Mutating a nanobody against a DUF600 family protein

The starting design is a nanobody modelled against a helix and nearby loops and strands of a DUF600 family protein from Periweissella cryptocerci. Every structure and binding outcome here is computed rather than measured.

Target sequence: MLENELAPLYNELSNEVIITIPKDWTEVHYLGEVESQEKSTASIFYFKEKNGNNNFIRSNDIPDIYNVSEAEYDKHIDNMDTIIVKMYREFIDNKQAPWDQIKMSLTPDGKFNVDFIYGALQNMETRLMNL

Starting nanobody: QVQLAETGGGLVQPGGARTLSCAASESTYPPIIAGWYRQAPGKPRELVAEITLRGTTNYGDSLKGRFTISRDNAANTVNLQMNNLAPEDTALYYCNAGYFYVGGTQDYWGQGTQVTVSS

Computed backbone of the complex, before any changes:
């Protein structure tokens, strides 16, 4: 069953995002892309610091803001990409239409929402690389 | 399934020190919060100390200063340094760790390690 195969991957993705955030946090919004047949991937997320100023921080600013090495950050991003490729493969293996974007929202108590987006890569304004 | 293993308990003289250690097995990711609780005979279980993934600590009333919790990311352990121990510190000490899980965090408990301070 597709949902049974996805559940552990949701946990893997969630935890990979969490270990990338160098501060206590209150909410996270993850966005991932997989181009057809895994030709390219991209991952980014936005989060709010606990006891912060209620502004979102873009994940690719983590190295500069928190003095974390770019190599360490890039490794976490690469791991996220690997996980969403596994999710993409699960859809293919279960003969489901393949999506091209995934959105995931998290709070520290484990509440989450996941949306799979189809046809997003056909529109340059929705491509993750243009955001 | 995550299993927590406590070490470091035993018999200690008054005024002595002990370090308790908690190691997790069978987990790919670190806990988002971990800590130590204790229960003396006839008393409710009480918080001793807890520490978040990012190092924010919280101590039970009157224990700060004598007890220090720390997190060793390389060893994947959560340690409790206890100093100036007294008979009232005699208790069963439990490791607790909370792991992020979609749908709700999951708490795990160790079996406990006895610390006995001789009178």
């Amino acid at each position: 069953m597709l949902e049974n195969e996805l559940a552990p991957l949701y946990n893997e993705l969630s935890n990979e995002v969490i270990i990338t955030i160098p501060k206590d946090w209150t909410e996270v919004h993850y966005l991932g892309e997989v181009e057809s047949q895994e030709k390219s991937t991209a991952s980014i997320f936005y989060f709010k610091e606990k006891n912060g100023n209620n502004n979102f921080i873009r994940s690719n600013d983590i190295p500069d803001i928190y003095n974390v090495s770019e190599a360490e950050y890039d490794k976490h991003i690469d791991n996220m990409d690997t996980i969403i490729v596994k999710m993409y493969r699960e859809f293919i293996d279960n003969k489901q239409a393949p999506w091209d974007q995934i959105k995931m929202s998290l709070t520290p108590d484990g509440k989450f929402n996941v949306d799979f987006i189809y046809g997003a890569l056909q529109n340059m304004e929705t491509r993750l690389m243009n955001l | 399934q995550v299993q927590l293993a406590e070490t470091g308990g035993g018999l200690v003289q008054p005024g002595g020190a002990r370090t308790l250690s908690c190691a997790a097995s069978e987990s790919t990711y670190p806990p988002i919060i971990a800590g130590w609780y204790r229960q003396a005979p006839g008393k409710p279980r009480e918080l001793v100390a807890e520490i978040t993934l990012r190092g924010t600590t919280n101590y039970g009333d009157s224990l700060k200063g004598r007890f220090t919790i720390s997190r060793d990311n390389a060893a994947n352990t959560v340690n409790l340094q206890m100093n100036n121990l007294a008979p009232e510190d005699t208790a069963l000490y439990y490791c607790n760790a909370g792991y992020f899980y979609v749908g709700g965090t999951q708490d795990y408990w160790g079996q406990g390690t006895q610390v006995t301070v001789s009178s």

Residues are numbered sequentially along each chain, not by an antibody scheme. The nanobody's CDR1 loop lays Tyr29 and Pro30 against the target helix. In CDR2, Arg54 hydrogen-bonds to the backbone of target Ile19 and Ile21, and Thr56 to target Asp24. CDR3 reaches both the helix and the target stretch from Leu106 to Phe112. Each variant is made from the best design so far, called the template, and compared with it.

Is Y29P a neutral change for predicted binding? No, it is strongly detrimental. Binder Tyr29 lies against target Glu12, Asn15, Glu16 and Ile19, hydrogen-bonding to Glu16 and the Glu12 backbone. Proline has neither the reach nor the hydroxyl for this, and no reliable bound arrangement emerges.

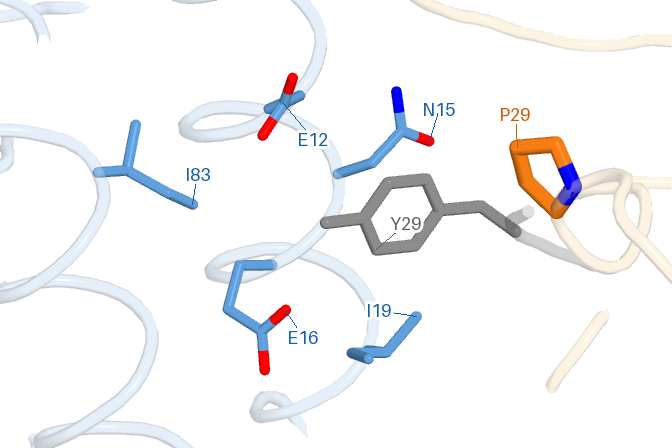
Y29P is overlaid on the template's pose, with the old side chain gray, the new one orange, and target Glu12, Asn15, Glu16 and Ile19 blue. In every panel, a dashed line is a polar contact in that particular model; the text follows the consensus of the predictions, so the two can differ.

Does F100P weaken or strengthen the nanobody's modelled grip? It weakens it greatly. Binder Phe100 sits among target Ser14, Ile18, Leu106, Pro108 and Gly110, while its backbone hydrogen-bonds to Asn15. The variant cannot be placed with confidence, plausibly because proline removes the aromatic ring and constrains the backbone.

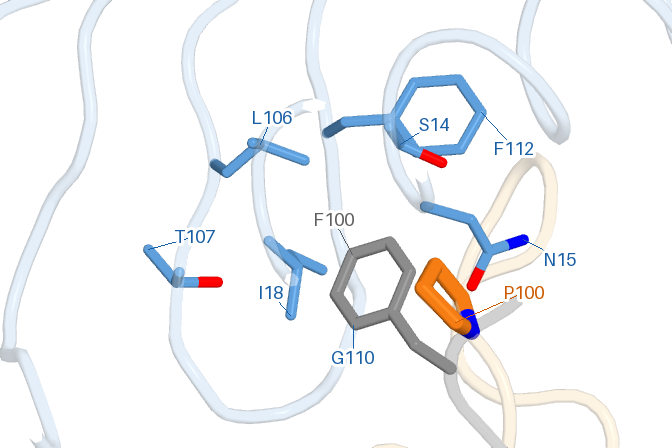
F100P is shown with target Ser14, Asn15, Ile18, Leu106 and Gly110.

True or false: Y29N is predicted to favor binding? False; it is expected to disfavor it heavily, and the pose becomes uncertain. Asparagine can form hydrogen bonds, but it is probably too short and polar to cover the target helix from Glu12 to Ile19 as tyrosine does.

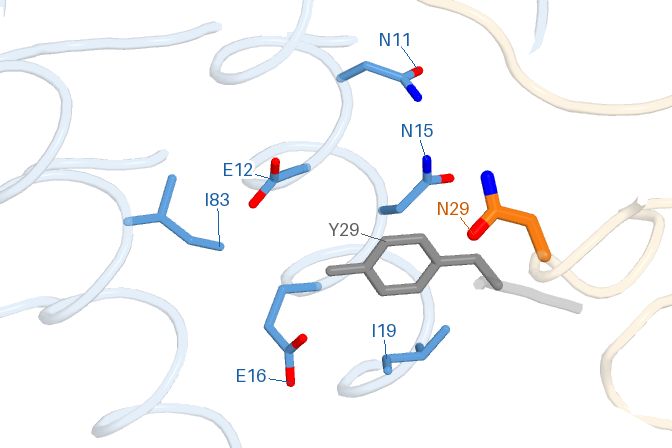
Y29N appears beside target Glu12, Asn15, Glu16 and Ile19.

Which tag fits the prediction for T105V: better, worse or tie? Better. Both residues rest against target Asp109, and the gain comes even though binder Val102 stops packing against target Asn11. Valine replaces a hydroxyl with a methyl at similar size, which may ease burial or steady the loop, though the contacts do not settle this. T105V joins the template.

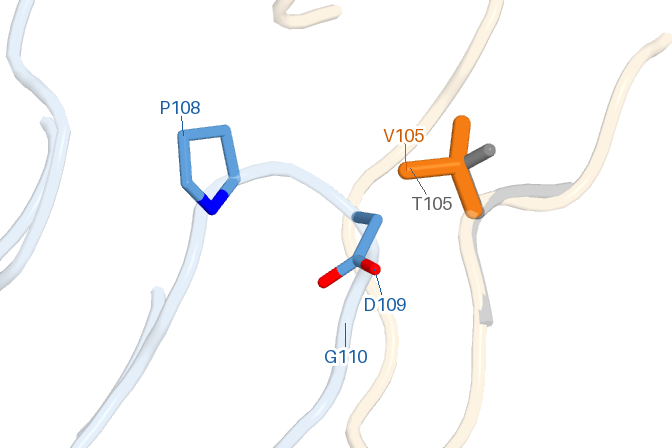
T105V is shown with target Pro108, Asp109 and Gly110.

What is the expected binding outcome of I32Y? Likely impaired relative to the template. Binder Ile32 only grazes target Ile18 and Pro108. Tyrosine presses against both, reaches Trp25 and hydrogen-bonds to the Pro108 backbone, while binder Val102 regains its packing with target Asn11. These added contacts do not explain the setback; the bulky ring may carry a cost in strain.

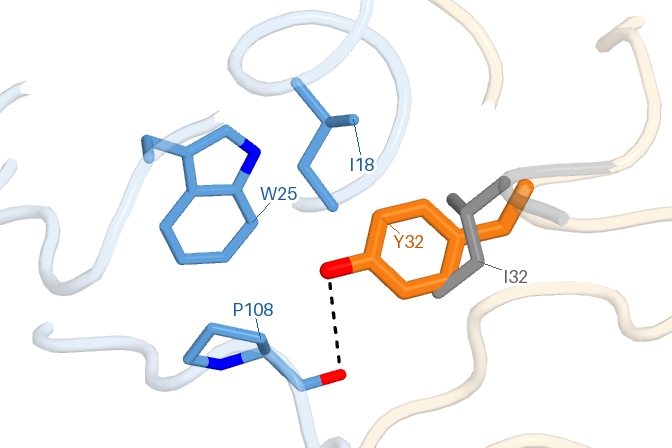
I32Y appears with target Ile18, Trp25 and Pro108.

Before Y29N goes on an order sheet, now alongside T105V, is it predicted to hurt binding? Yes, severely. Binder Tyr29 still covers the helix and hydrogen-bonds to target Glu16 in this template, and asparagine again leaves no dependable pose. Binder Val105 does not make up for the loss.

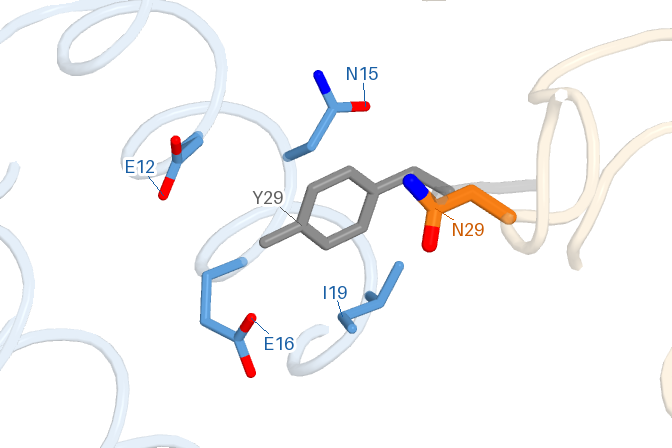
Y29N is overlaid on the template's pose near target Glu12, Asn15, Glu16 and Ile19.

Is F100L neutral as far as computed binding goes? No, it is detrimental. Leucine keeps the backbone hydrogen bond to target Asn15 and touches Ser14, Asn15 and Gly110, but loses Ile18, Leu106 and Pro108. Binder Gly103 also loses its backbone bond to target Gly110, although binder Val102 again packs against target Asn11. Leucine seems too small to fill this hydrophobic site.

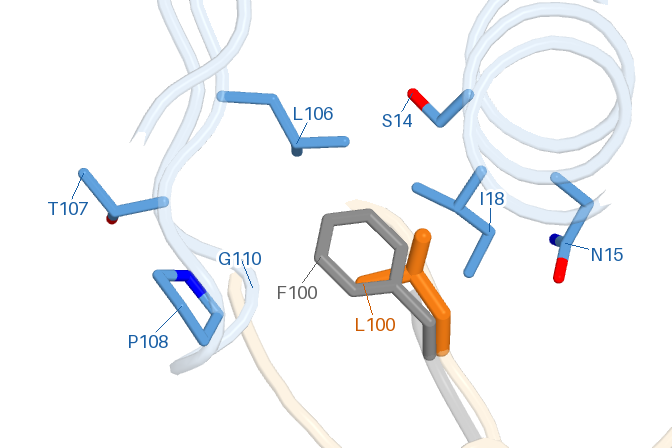
F100L is shown among target Ser14, Asn15, Ile18, Leu106, Pro108 and Gly110.

Would F100A tighten or loosen the predicted hold on the target? It loosens it sharply, leaving the binder's placement unresolved. A lone methyl group presumably cannot bridge target Ile18, Leu106 and Pro108 as the phenyl ring does.

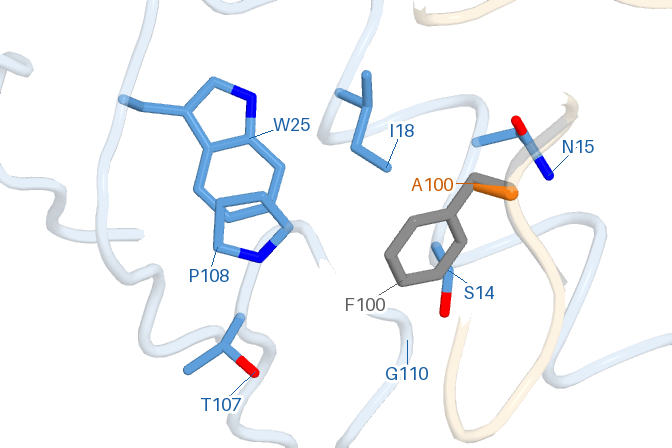
F100A is superimposed on the template's pose by target Ser14, Asn15, Ile18, Pro108 and Gly110.

True or false: Y29F would favor modelled binding? False; it is predicted to disfavor it. The ring still lies against target Glu12, Asn15 and Ile19, but both the packing and the hydrogen bond with Glu16 disappear. Since only a hydroxyl is removed, its link to that carboxylate appears to matter.

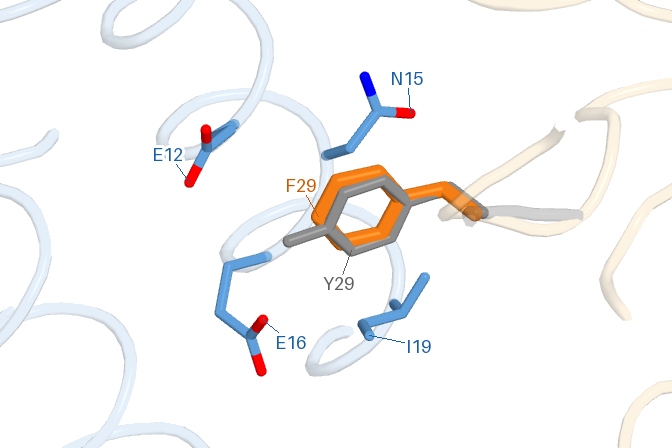
Y29F appears with target Glu12, Asn15, Glu16 and Ile19.

Is P30T better, worse or a tie in the predictions? Much worse. Binder Pro30 leans on target Ile19, whereas the threonine variant has no trustworthy pose. Besides offering a nonpolar surface, proline may hold CDR1 in the shape that presents neighboring Tyr29.

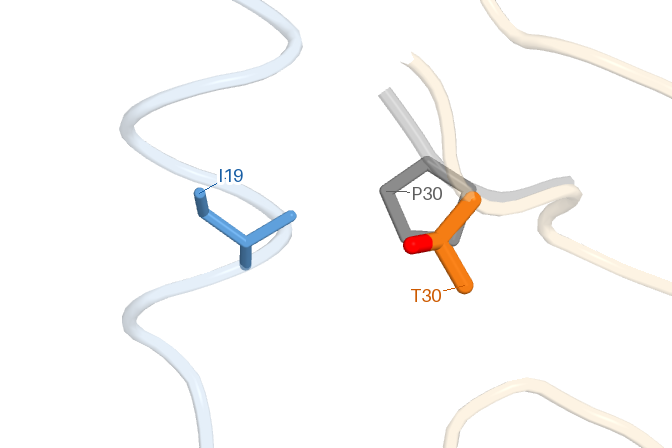
P30T is overlaid on the template's pose beside target Ile19.

How is Y29R expected to bind relative to the template? Likely less well. Arginine touches and hydrogen-bonds to target Asn15 but gives up tyrosine's contacts with Glu12, Glu16 and Ile19. A positive charge might seem suited to those glutamates, yet the model shows no salt bridge.

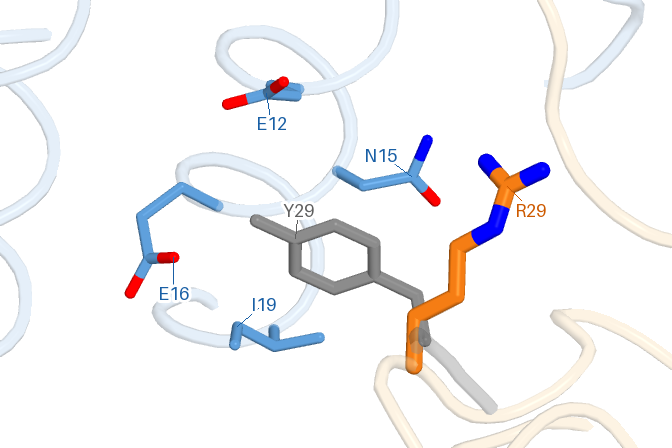
Y29R is shown with target Glu12, Asn15, Glu16 and Ile19.

Before anyone orders G103L, does it hurt predicted binding? No, it is essentially neutral. Leucine preserves glycine's backbone-to-backbone hydrogen bond with target Gly110 and adds contact with Phe112. There appears to be room for a side chain but no net benefit, so the template keeps glycine.

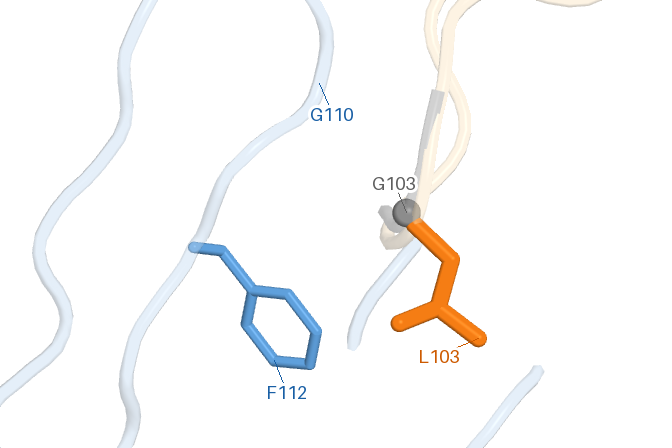
G103L appears beside target Gly110 and Phe112.

Is V105Y a neutral mutation for modelled binding? No, it is highly detrimental. Binder Val105 rests against target Asp109, while the tyrosine variant cannot be reliably positioned. Since threonine and valine both fit, the large ring may crowd this target loop.

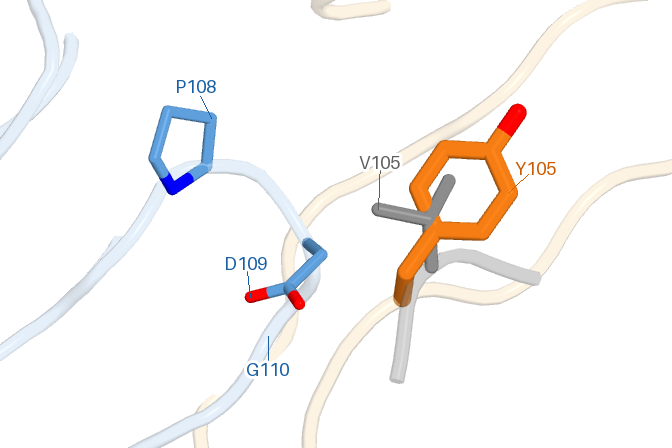
V105Y is superimposed on the template's pose near target Pro108, Asp109 and Gly110.

Does Y101S weaken or strengthen the computed grip? It weakens it. Binder Tyr101 lies against target Asn11, whereas serine only brushes Asn11 and Gly110. Binder Tyr29 also loses its packing with target Glu16, suggesting that the ring at 101 helps seat the wider interface.

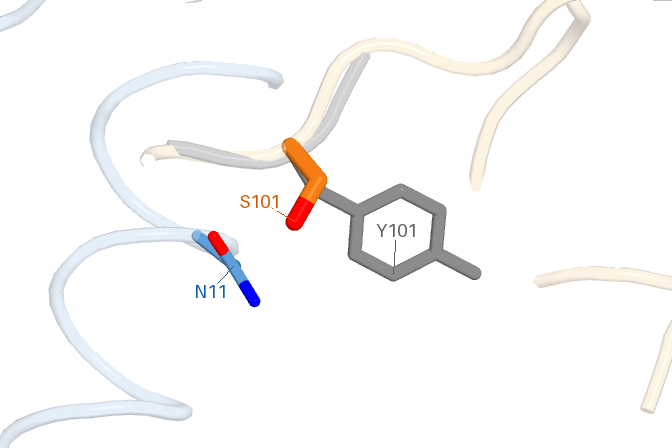
Y101S is shown with target Asn11.

True or false: F100G is expected to favor binding? False; predicted binding is far poorer, with no convincing pose. Glycine leaves nothing to fill the space between target Ile18, Leu106 and Pro108, and it may also make CDR3 more flexible.

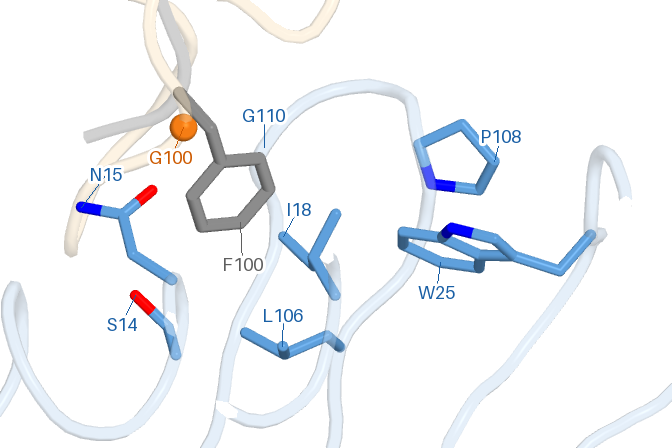
F100G appears among target Ser14, Asn15, Ile18, Leu106, Pro108 and Gly110.

Which predicted tag belongs on A34M: better, worse or tie? Better. Neither alanine nor methionine at this CDR1 position makes lasting contact with the target, so direct contacts do not explain the gain. The longer side chain might improve packing within the nanobody and support its loops. A34M joins the template.

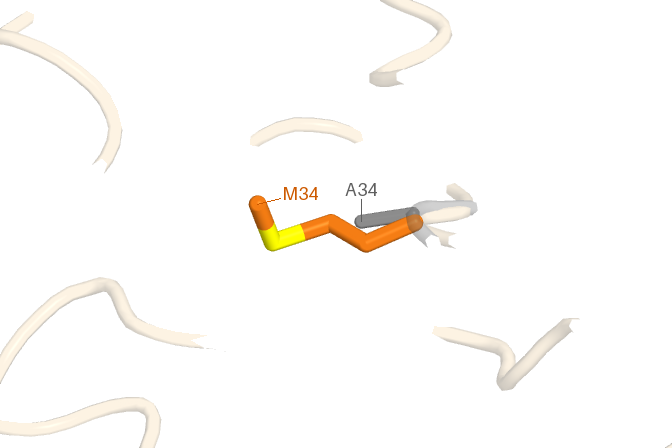
A34M is shown with no target residue close enough to draw.

The best design overall is A34M/T105V, with far better predicted binding than the start and a confidently modelled interface.

Final nanobody: QVQLAETGGGLVQPGGARTLSCAASESTYPPIIMGWYRQAPGKPRELVAEITLRGTTNYGDSLKGRFTISRDNAANTVNLQMNNLAPEDTALYYCNAGYFYVGGVQDYWGQGTQVTVSS

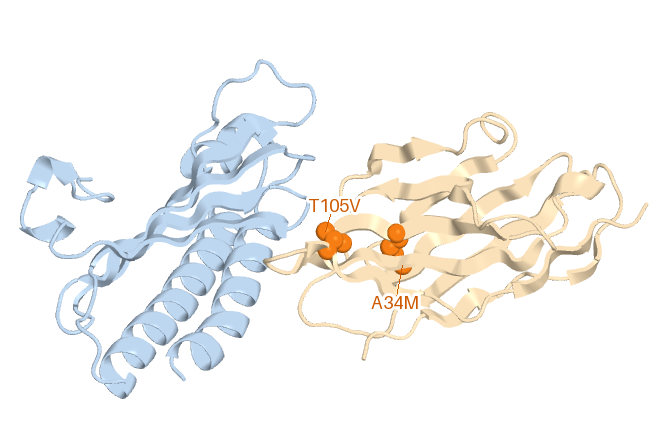
The final complex shows the target in pale blue and the binder in pale orange, with the A34M/T105V side chains as orange spheres.

For this target, the predictions favor two aromatic anchors on the binder. Tyr29 supplies a ring to cover the helix and a hydroxyl for target Glu16, while Phe100 fills the hydrophobic site lined by target Ile18, Leu106 and Pro108. Beside them, binder Pro30 and Tyr101 are worth keeping. Binder Val102 and Gly103 provide backbone hydrogen bonds to target Asn11 and Gly110, with leucine tolerated at 103. In the final model, binder Thr52, Arg54 and Thr56 add hydrogen bonds along target Ile19 to Asp24, though no variant tests them.

The predictions also favor a compact, nonpolar valine at binder position 105 and methionine at 34, away from direct contact. They argue against shrinking either anchor, trading Tyr29 for arginine, or putting a bulky tyrosine at 32 or 105, even where it adds contacts.